A glutamate near the end of a helix juts from the binding site on Gp239, beside a short loop and a stretch of β-strand. The binder is a nanobody whose CDR loops and framework lie across this surface. All structures here are model-generated, and every effect on binding is predicted from them, not measured.

Target: MRKAELVSKLVDRVEGLSAEKASKAINGVFDIIAEALEKGDSYSHDKFGTFKVVTRAPRKGRNPKTGETIEIDAKNAVKLIVSSHLKDVVNESNK

Starting nanobody: QVQLQESGGGLVQAGGSLRLSCAVSGSISPFAFMGWYRQAPGKQREFVASILSGGDTAYRDSVKGRFTISRDNAKNTVYLQMNSLKPEDTAVYYCNAQRFHIGRGGGSENYWGQGTQVTVSS

The predicted pose of the binder on its target:
Amino acid sequence: MRKAELVSKLVDRVEGLSAEKASKAINGVFDIIAEALEKGDSYSHDKFGTFKVVTRAPRKGRNPKTGETIEIDAKNAVKLIVSSHLKDVVNESNK
Amino acid sequence: QVQLQESGGGLVQAGGSLRLSCAVSGSISPFAFMGWYRQAPGKQREFVASILSGGDTAYRDSVKGRFTISRDNAKNTVYLQMNSLKPEDTAVYYCNAQRFHIGRGGGSENYWGQGTQVTVSS
Repeated sequence: MRKAELVSKLVDRVEGLSAEKASKAINGVFDIIAEALEKGDSYSHDKFGTFKVVTRAPRKGRNPKTGETIEIDAKNAVKLIVSSHLKDVVNESNK
Repeated sequence: QVQLQESGGGLVQAGGSLRLSCAVSGSISPFAFMGWYRQAPGKQREFVASILSGGDTAYRDSVKGRFTISRDNAKNTVYLQMNSLKPEDTAVYYCNAQRFHIGRGGGSENYWGQGTQVTVSS
């Protein structure tokens, strides 16, 4: 699903919402989340998940050219940590 | 200008403890990432520990359980408590501070201290 479809669906769900305002609201949501992440803060959305920056510690790997064990440096990543609600929904065994 | 000043290094016997401090000056904006790296003679600089402004930490495996990183956002200062020190921990320890630019353009600002010597005798 791309932004145009997301805008259309949002317009259908919110009485009196224009496509222009829906588009601006969607952009604003992700811009505000990005601003929080730039400061090392997170955003948690109930029953959906948490957007956060994580630091991954150094780990062992292999140089693909030589086969030698090398250290893979620490790295920062932006993650969506999925809520238990979403995990449970997609992993129901009795459907 | 952003400046990072380390302190608390020195000479200690194996099994001993040291506490490193790093004070950041010259910035009114907070840093999302603060951390410690170290460099022994003839070796590459290596990650030791980090703390994000939200409190999440990461550690190099060889120091996990022995070292504890913390930060005081009000003082713009990061600390490294180093316990059960080993001769292998001997290095110059560098403070690092980063600010992220995730939106338009991306990238990061990256600042380093001058380093403080930690020497662990057997």

Numbering runs sequentially along each chain, not by an antibody scheme. Each step makes substitutions in the nanobody and is compared with the parent sequence, the best design up to that point.

## Step 1: Positions 102 and 103

What happens with proline in place of Ile102 and phenylalanine in place of Gly103? Predicted affinity decreases, and both are discarded. In the parent, these CDR3 residues make backbone hydrogen bonds to the target's Glu38, and Ile102 rests against it and Leu37. The variant has no reliable pose, though proline's lack of a backbone NH may matter.

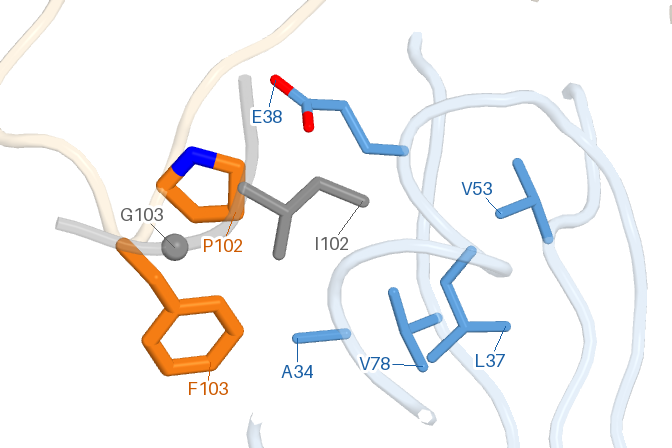
Pro102 and Phe103 near the target's Leu37 and Glu38, with old side chains gray, new ones orange and target residues blue. Only one of the repeated predictions is pictured each time, with dashes for its possible hydrogen bonds; the text counts only contacts that most of the models share.

## Step 2: Positions 99 and 103

How does the design fare with lysine in place of Arg99 and arginine in place of Gly103? It scores above the parent, and both carry forward. Arg103 keeps the backbone bond, lies along the target helix at Ala34, and forms salt bridges with Glu35 and Glu38. This charge pairing probably explains the gain, since position 99 makes no lasting contact either way.

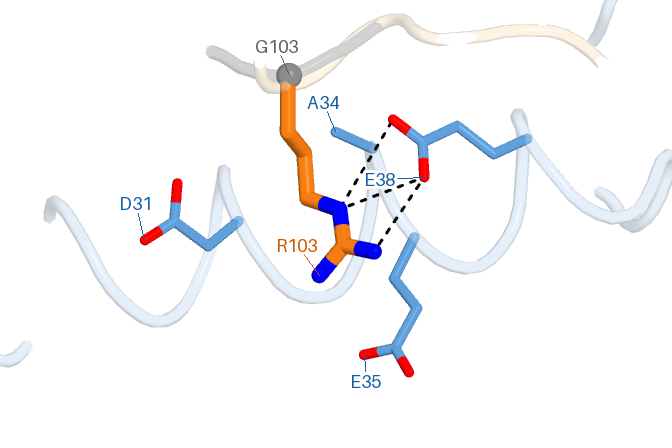
Arginine in place of Gly103, with the target's Asp31, Ala34, Glu35 and Glu38.

## Step 3: Positions 32 and 103

What follows from histidine in place of Ala32 and lysine in place of Arg103? The modelled interaction gets weaker, so the parent stays. In CDR1, His32 trades contact with the target's Lys39 for Gly40 and Val53. Lys103 still pairs with Glu35 but loses the Glu38 salt bridge, suggesting that arginine's broad guanidinium group spans these acids better.

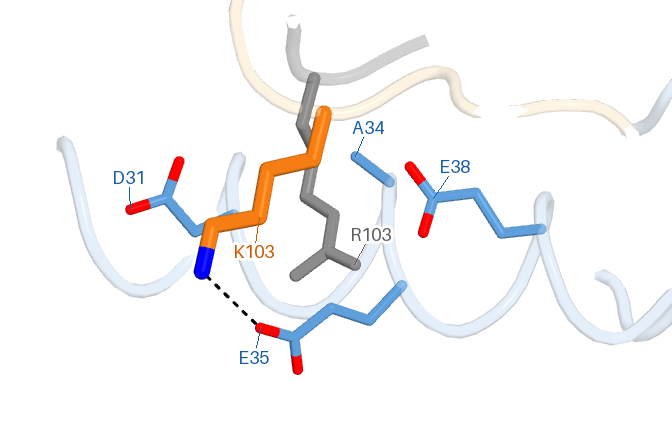
Lysine in place of Arg103, with the target's Asp31, Glu35 and Glu38.

## Step 4: Positions 32, 59 and 100

What about isoleucine in place of Ala32, glycine in place of Tyr59 and tyrosine in place of Phe100? The variant scores below the parent and is dropped. Originally, Ala32 meets the target's Lys39, Tyr59 grazes Ala57, and Phe100 sits against Val53 and Asn76. The new placement is too uncertain to identify a cause.

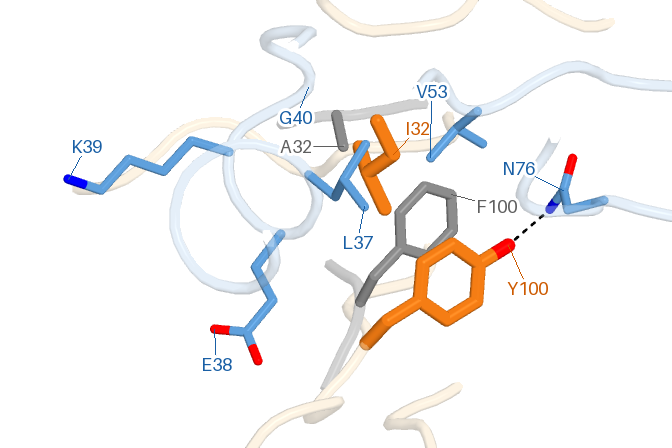
Ile32 and Tyr100 near the target's Lys39, Val53 and Asn76.

## Step 5: Positions 32 and 103

What is the effect of glycine in place of both Ala32 and Arg103? Predicted affinity decreases sharply, and neither is kept. No dependable pose emerges, but glycine has no side chain to reproduce the parent's salt bridges to the target helix or its packing against Lys39.

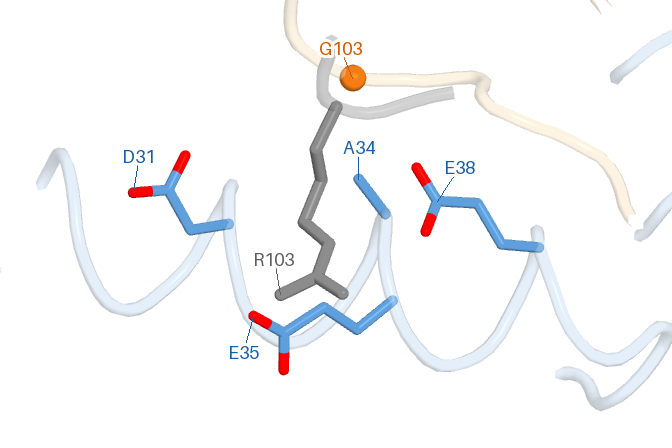
Glycine in place of Arg103, beside the target's Glu35 and Glu38.

## Step 6: Positions 98 and 103

And methionine in place of Gln98, with glycine in place of Arg103? This scores below the parent, which stands. Position 98 only brushes the target's Asn76 in either form. Gly103 retains the backbone bond to Glu38 but loses the packing and salt bridges, the likely source of the decline.

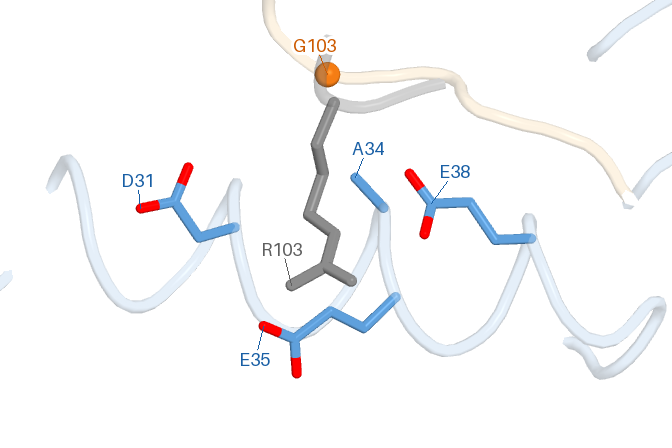
Glycine in place of Arg103, with the target's Ala34, Glu35 and Glu38.

## Step 7: Positions 100 and 102

What comes of isoleucine in place of Phe100 and leucine in place of Ile102? The modelled interaction weakens, and both are set aside. Leu102 preserves its predecessor's contacts and adds the target's Ala34, but Ile100 leaves Val53 and Asn76 for Glu38. The binder's Phe33 and Ser50 gain strand contacts, while Arg103 stops packing against Glu38. Hydrophobicity alone seems unable to replace the ring's shape.

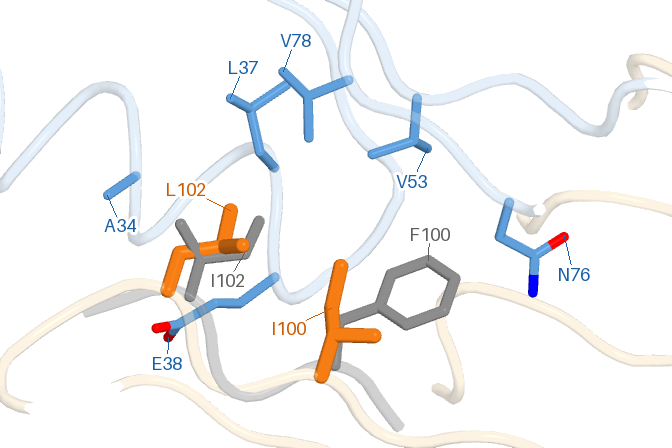
Ile100 and Leu102 with the target's Leu37, Glu38, Val53 and Asn76.

## Step 8: Positions 33 and 59

How do leucine in place of Phe33 and methionine in place of Tyr59 perform? They score below the parent and go no further. Phe33 rests on the target's Asn76, whereas the smaller leucine hardly reaches it, a plausible cost. Position 59 remains peripheral, and the binder's Phe47 shifts from Thr55 to Ala57.

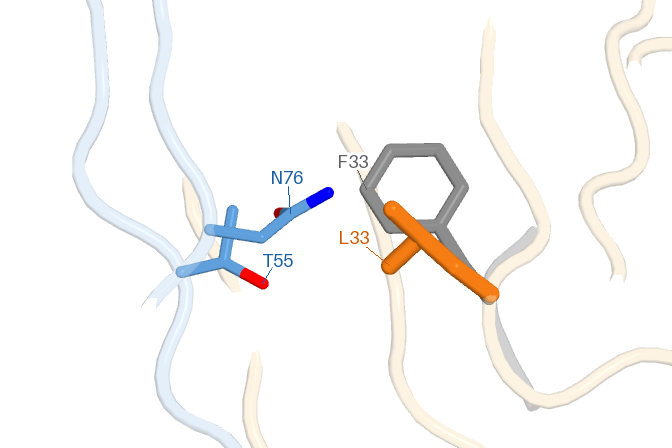
Leucine in place of Phe33, near the target's Thr55 and Asn76.

## Step 9: Positions 33 and 100

What if histidine stands in place of both Phe33 and Phe100? The modelled interaction gets much weaker, and the parent is retained. Smaller, more polar rings may cover the target's Val53 and Asn76 poorly, although no trustworthy pose is available to show it.

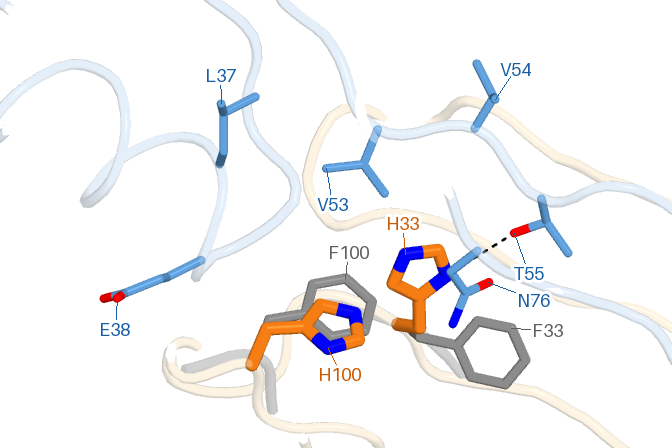
His33 and His100 near the target's Val53, Thr55 and Asn76.

## Step 10: Positions 53, 98 and 100

What results from glycine in place of Ser53, proline in place of Gln98 and threonine in place of Phe100? The design scores far below the parent and is abandoned. It gives up the hydroxyl that bonds to the backbone of the target's Lys39 and Gly40, along with the ring against Val53. Without a credible pose, these effects cannot be separated from the proline's.

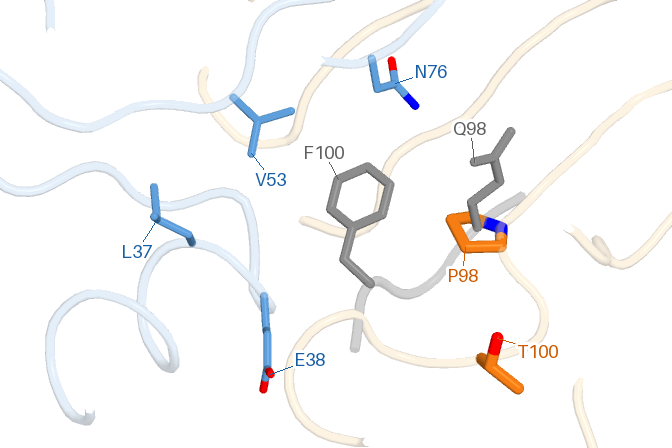
Thr100 and Pro98 laid onto the parent's pose, near the target's Val53 and Asn76.

## Step 11: Positions 53, 54 and 108

What do glycine in place of Ser53, asparagine in place of Gly54 and valine in place of Ser108 do? Predicted affinity increases, and all three enter the parent sequence. Gly53 loses the serine's hydrogen bonds, but Asn54, previously a glycine skimming the target's Gly40, packs against it and bonds backbone to backbone. CDR2 may fit this target loop more closely. Position 108 stays clear of the interface.

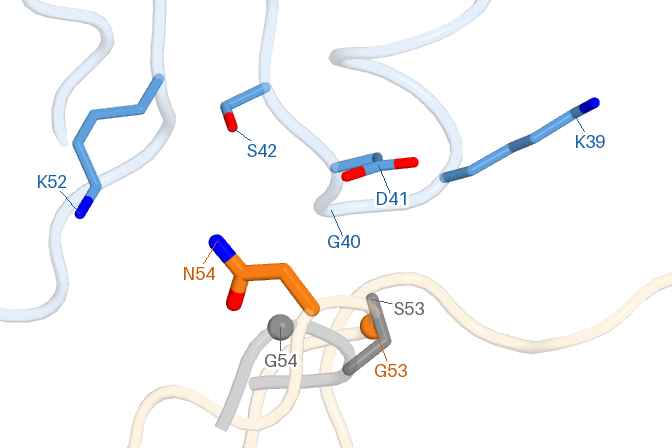
Gly53 and Asn54 beside the target's Lys39, Gly40 and Ser42.

## Step 12: Positions 53 and 100

What happens with arginine in place of Gly53 and threonine in place of Phe100? Predicted affinity falls steeply, so neither stays. The pose is unresolved. Arginine could crowd the target's loop at Lys39 and Gly40, and threonine is probably too short to span Val53 and Asn76.

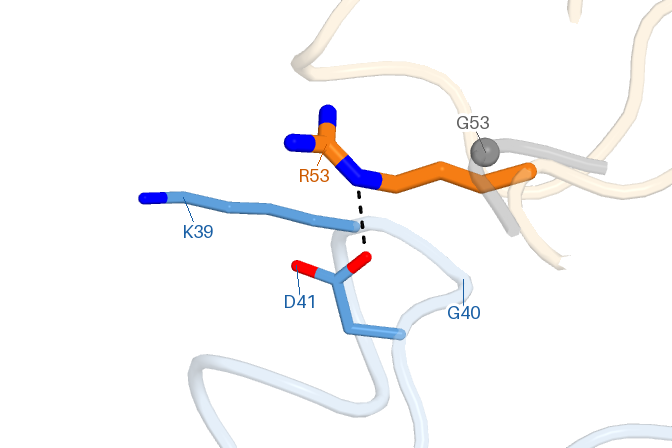
Arginine in place of Gly53, near the target's Lys39, Gly40 and Asp41.

## Step 13: Positions 32 and 58

How does the design respond to phenylalanine in place of Ala32 and methionine in place of Ala58? It scores far below the parent and is dropped. The alanines sit against the target's Lys39 and Thr55, respectively. Larger groups may not fit, but the variant's placement is too doubtful to confirm a clash.

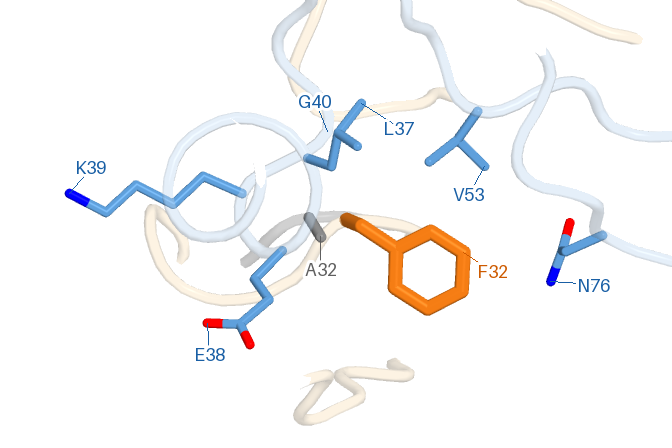
Phenylalanine in place of Ala32, near the target's Lys39, Gly40 and Val53.

## Step 14: Positions 56, 100 and 101

What about glutamate in place of Asp56, histidine in place of Phe100 and phenylalanine in place of His101? The modelled interaction weakens greatly, leaving the parent unchanged. There, Asp56 pairs with the target's Lys52 and His101 grazes Glu38. No convincing pose explains the result, though Phe100 is again missing.

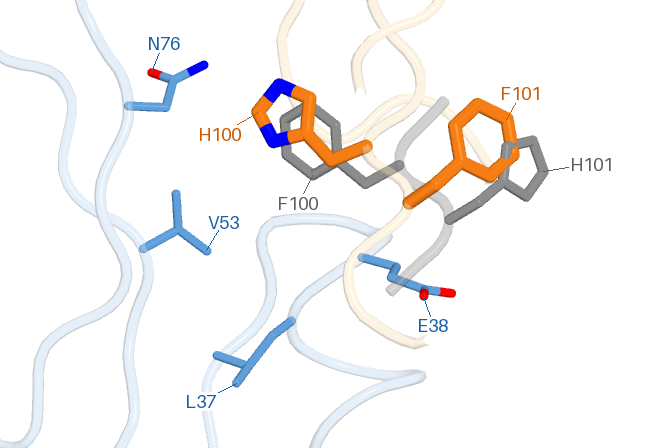
His100 and Phe101 near the target's Glu38, Val53 and Asn76.

## Step 15: Positions 33 and 106

What follows from arginine in place of Phe33 and lysine in place of Gly106? The modelled interaction gets stronger, and both are adopted. Where phenylalanine simply rests on the target's Asn76, Arg33 hydrogen-bonds to it and packs against Thr55. A long side chain with a polar tip appears to suit these polar neighbours. Position 106 has no persistent contact before or after.

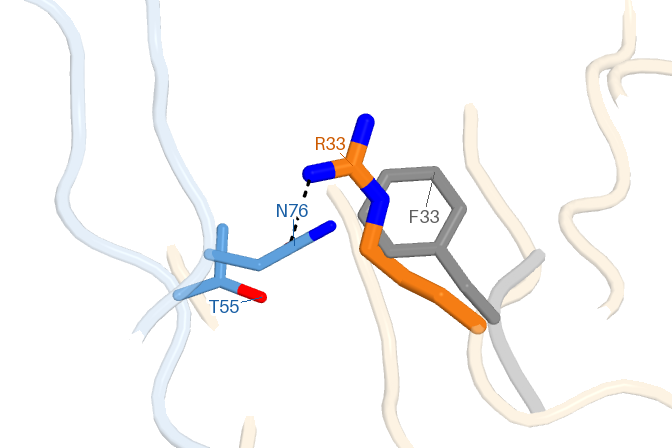
Arginine in place of Phe33, with the target's Thr55 and Asn76.

## Step 16: Positions 59 and 100

What is the effect of asparagine in place of both Tyr59 and Phe100? The variant scores far below the parent and is discarded. Its pose is uncertain. Tyr59 has only a glancing contact to lose, while Phe100 by now touches the target's Glu38, Val53 and Asn76, making that ring's removal the likelier cause.

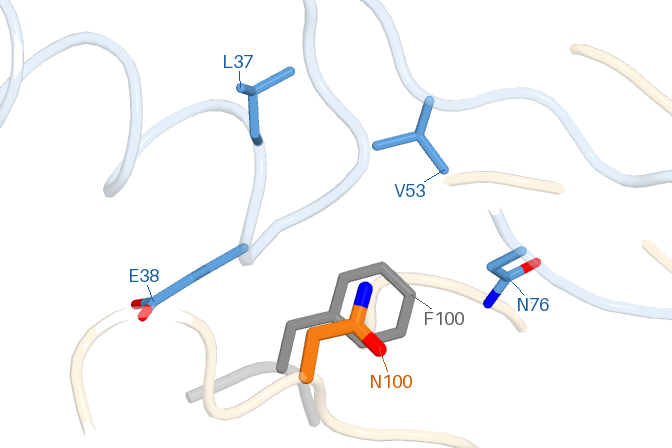
Asparagine in place of Phe100, near the target's Glu38, Val53 and Asn76.

## Step 17: Positions 52 and 104

How do valine in place of Leu52 and aspartate in place of Arg104 fare? Predicted affinity increases, and both carry forward. Val52 keeps contact with the target's Val53 and exchanges Val54 for Gly40, while position 104 stays unengaged. The binder's Asn54 gains hydrogen bonds to Ser42 and the Val53 backbone, and Asp56 trades its Lys52 salt bridge for packing on Val54.

The binder's Ala32 also leaves Lys39, and its Glu46 no longer lies near the like-charged Glu71. The shorter valine may let CDR2 settle better, though it is not tested alone.

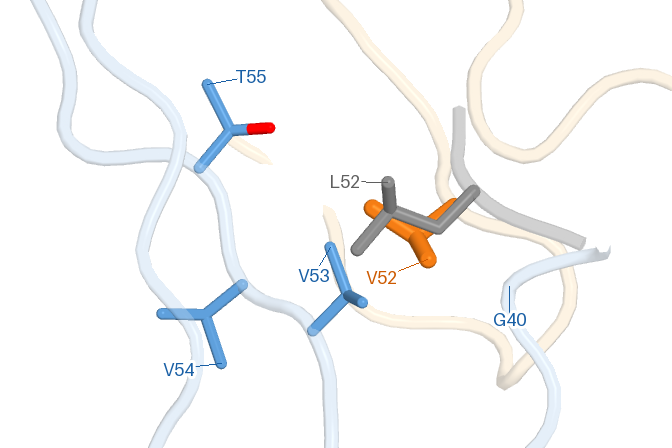
Valine in place of Leu52, with the target's Gly40, Val53 and Val54.

## Step 18: Positions 33 and 102

What comes of leucine in place of Arg33 and proline in place of Ile102? Predicted affinity decreases markedly, and neither is kept. Leu33 still touches the target's Thr55 but cannot hydrogen-bond to Asn76. Pro102 loses Leu37 and the backbone bond to Glu38. The binder's Ala32 and Ser50 gain contacts, but Phe47 slips from Thr55 and Ala74 to Ala57, and Asn54 loses Ser42, suggesting a wider shift in fit.

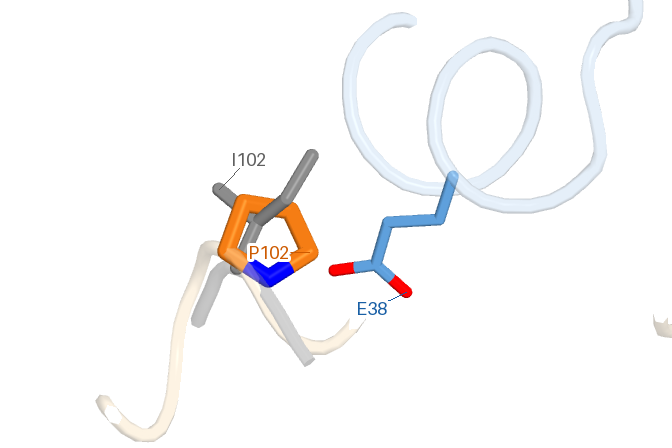
Proline in place of Ile102 beside the target's Glu38, with the parent laid onto the new pose.

## What the predictions favor

The best design comes from step 17. It scores far above the starting nanobody and has a confidently modelled interface.

Its sequence: QVQLQESGGGLVQAGGSLRLSCAVSGSISPFARMGWYRQAPGKQREFVASIVGNGDTAYRDSVKGRFTISRDNAKNTVYLQMNSLKPEDTAVYYCNAQKFHIRDGKGVENYWGQGTQVTVSS

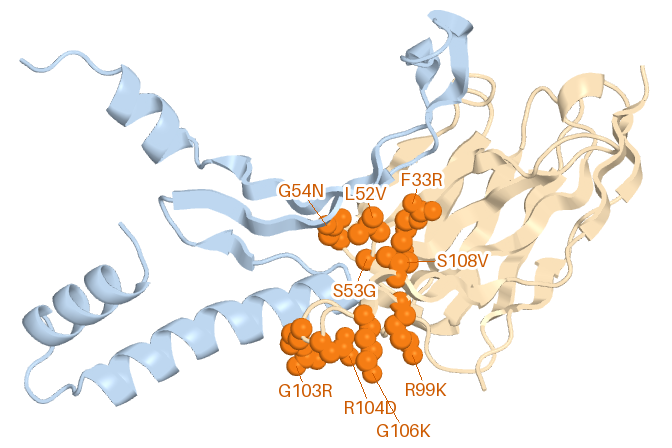
The whole final complex, with the target pale blue, the binder pale orange and side chains that differ from the start as orange spheres.

At the target helix, the predictions favor arginine at binder position 103, pairing with Glu35 and Glu38. Position 102 suits a hydrophobic side chain against Leu37, with its backbone free to bond to Glu38. Phe100 links helix and strands, and every variant replacing it scores lower, though always with other substitutions present.

Along the target's loop and strands, the modelled interface favors compact Val52 and Gly53 beside a hydrogen-bonding Asn54, with Arg33 reaching Thr55 and Asn76. In the framework, Phe47 covers Thr55, Pro58 and Ala74, and Arg60 pairs with Glu71, though neither binder residue is varied. The retained substitutions at 99, 104, 106 and 108 make no steady contact, so their value is unknown.

Since substitutions always come in groups, the cautions are inferences: avoid proline at 102, lysine or glycine at 103, leucine at 33, bulk at 32, and giving up phenylalanine at 100.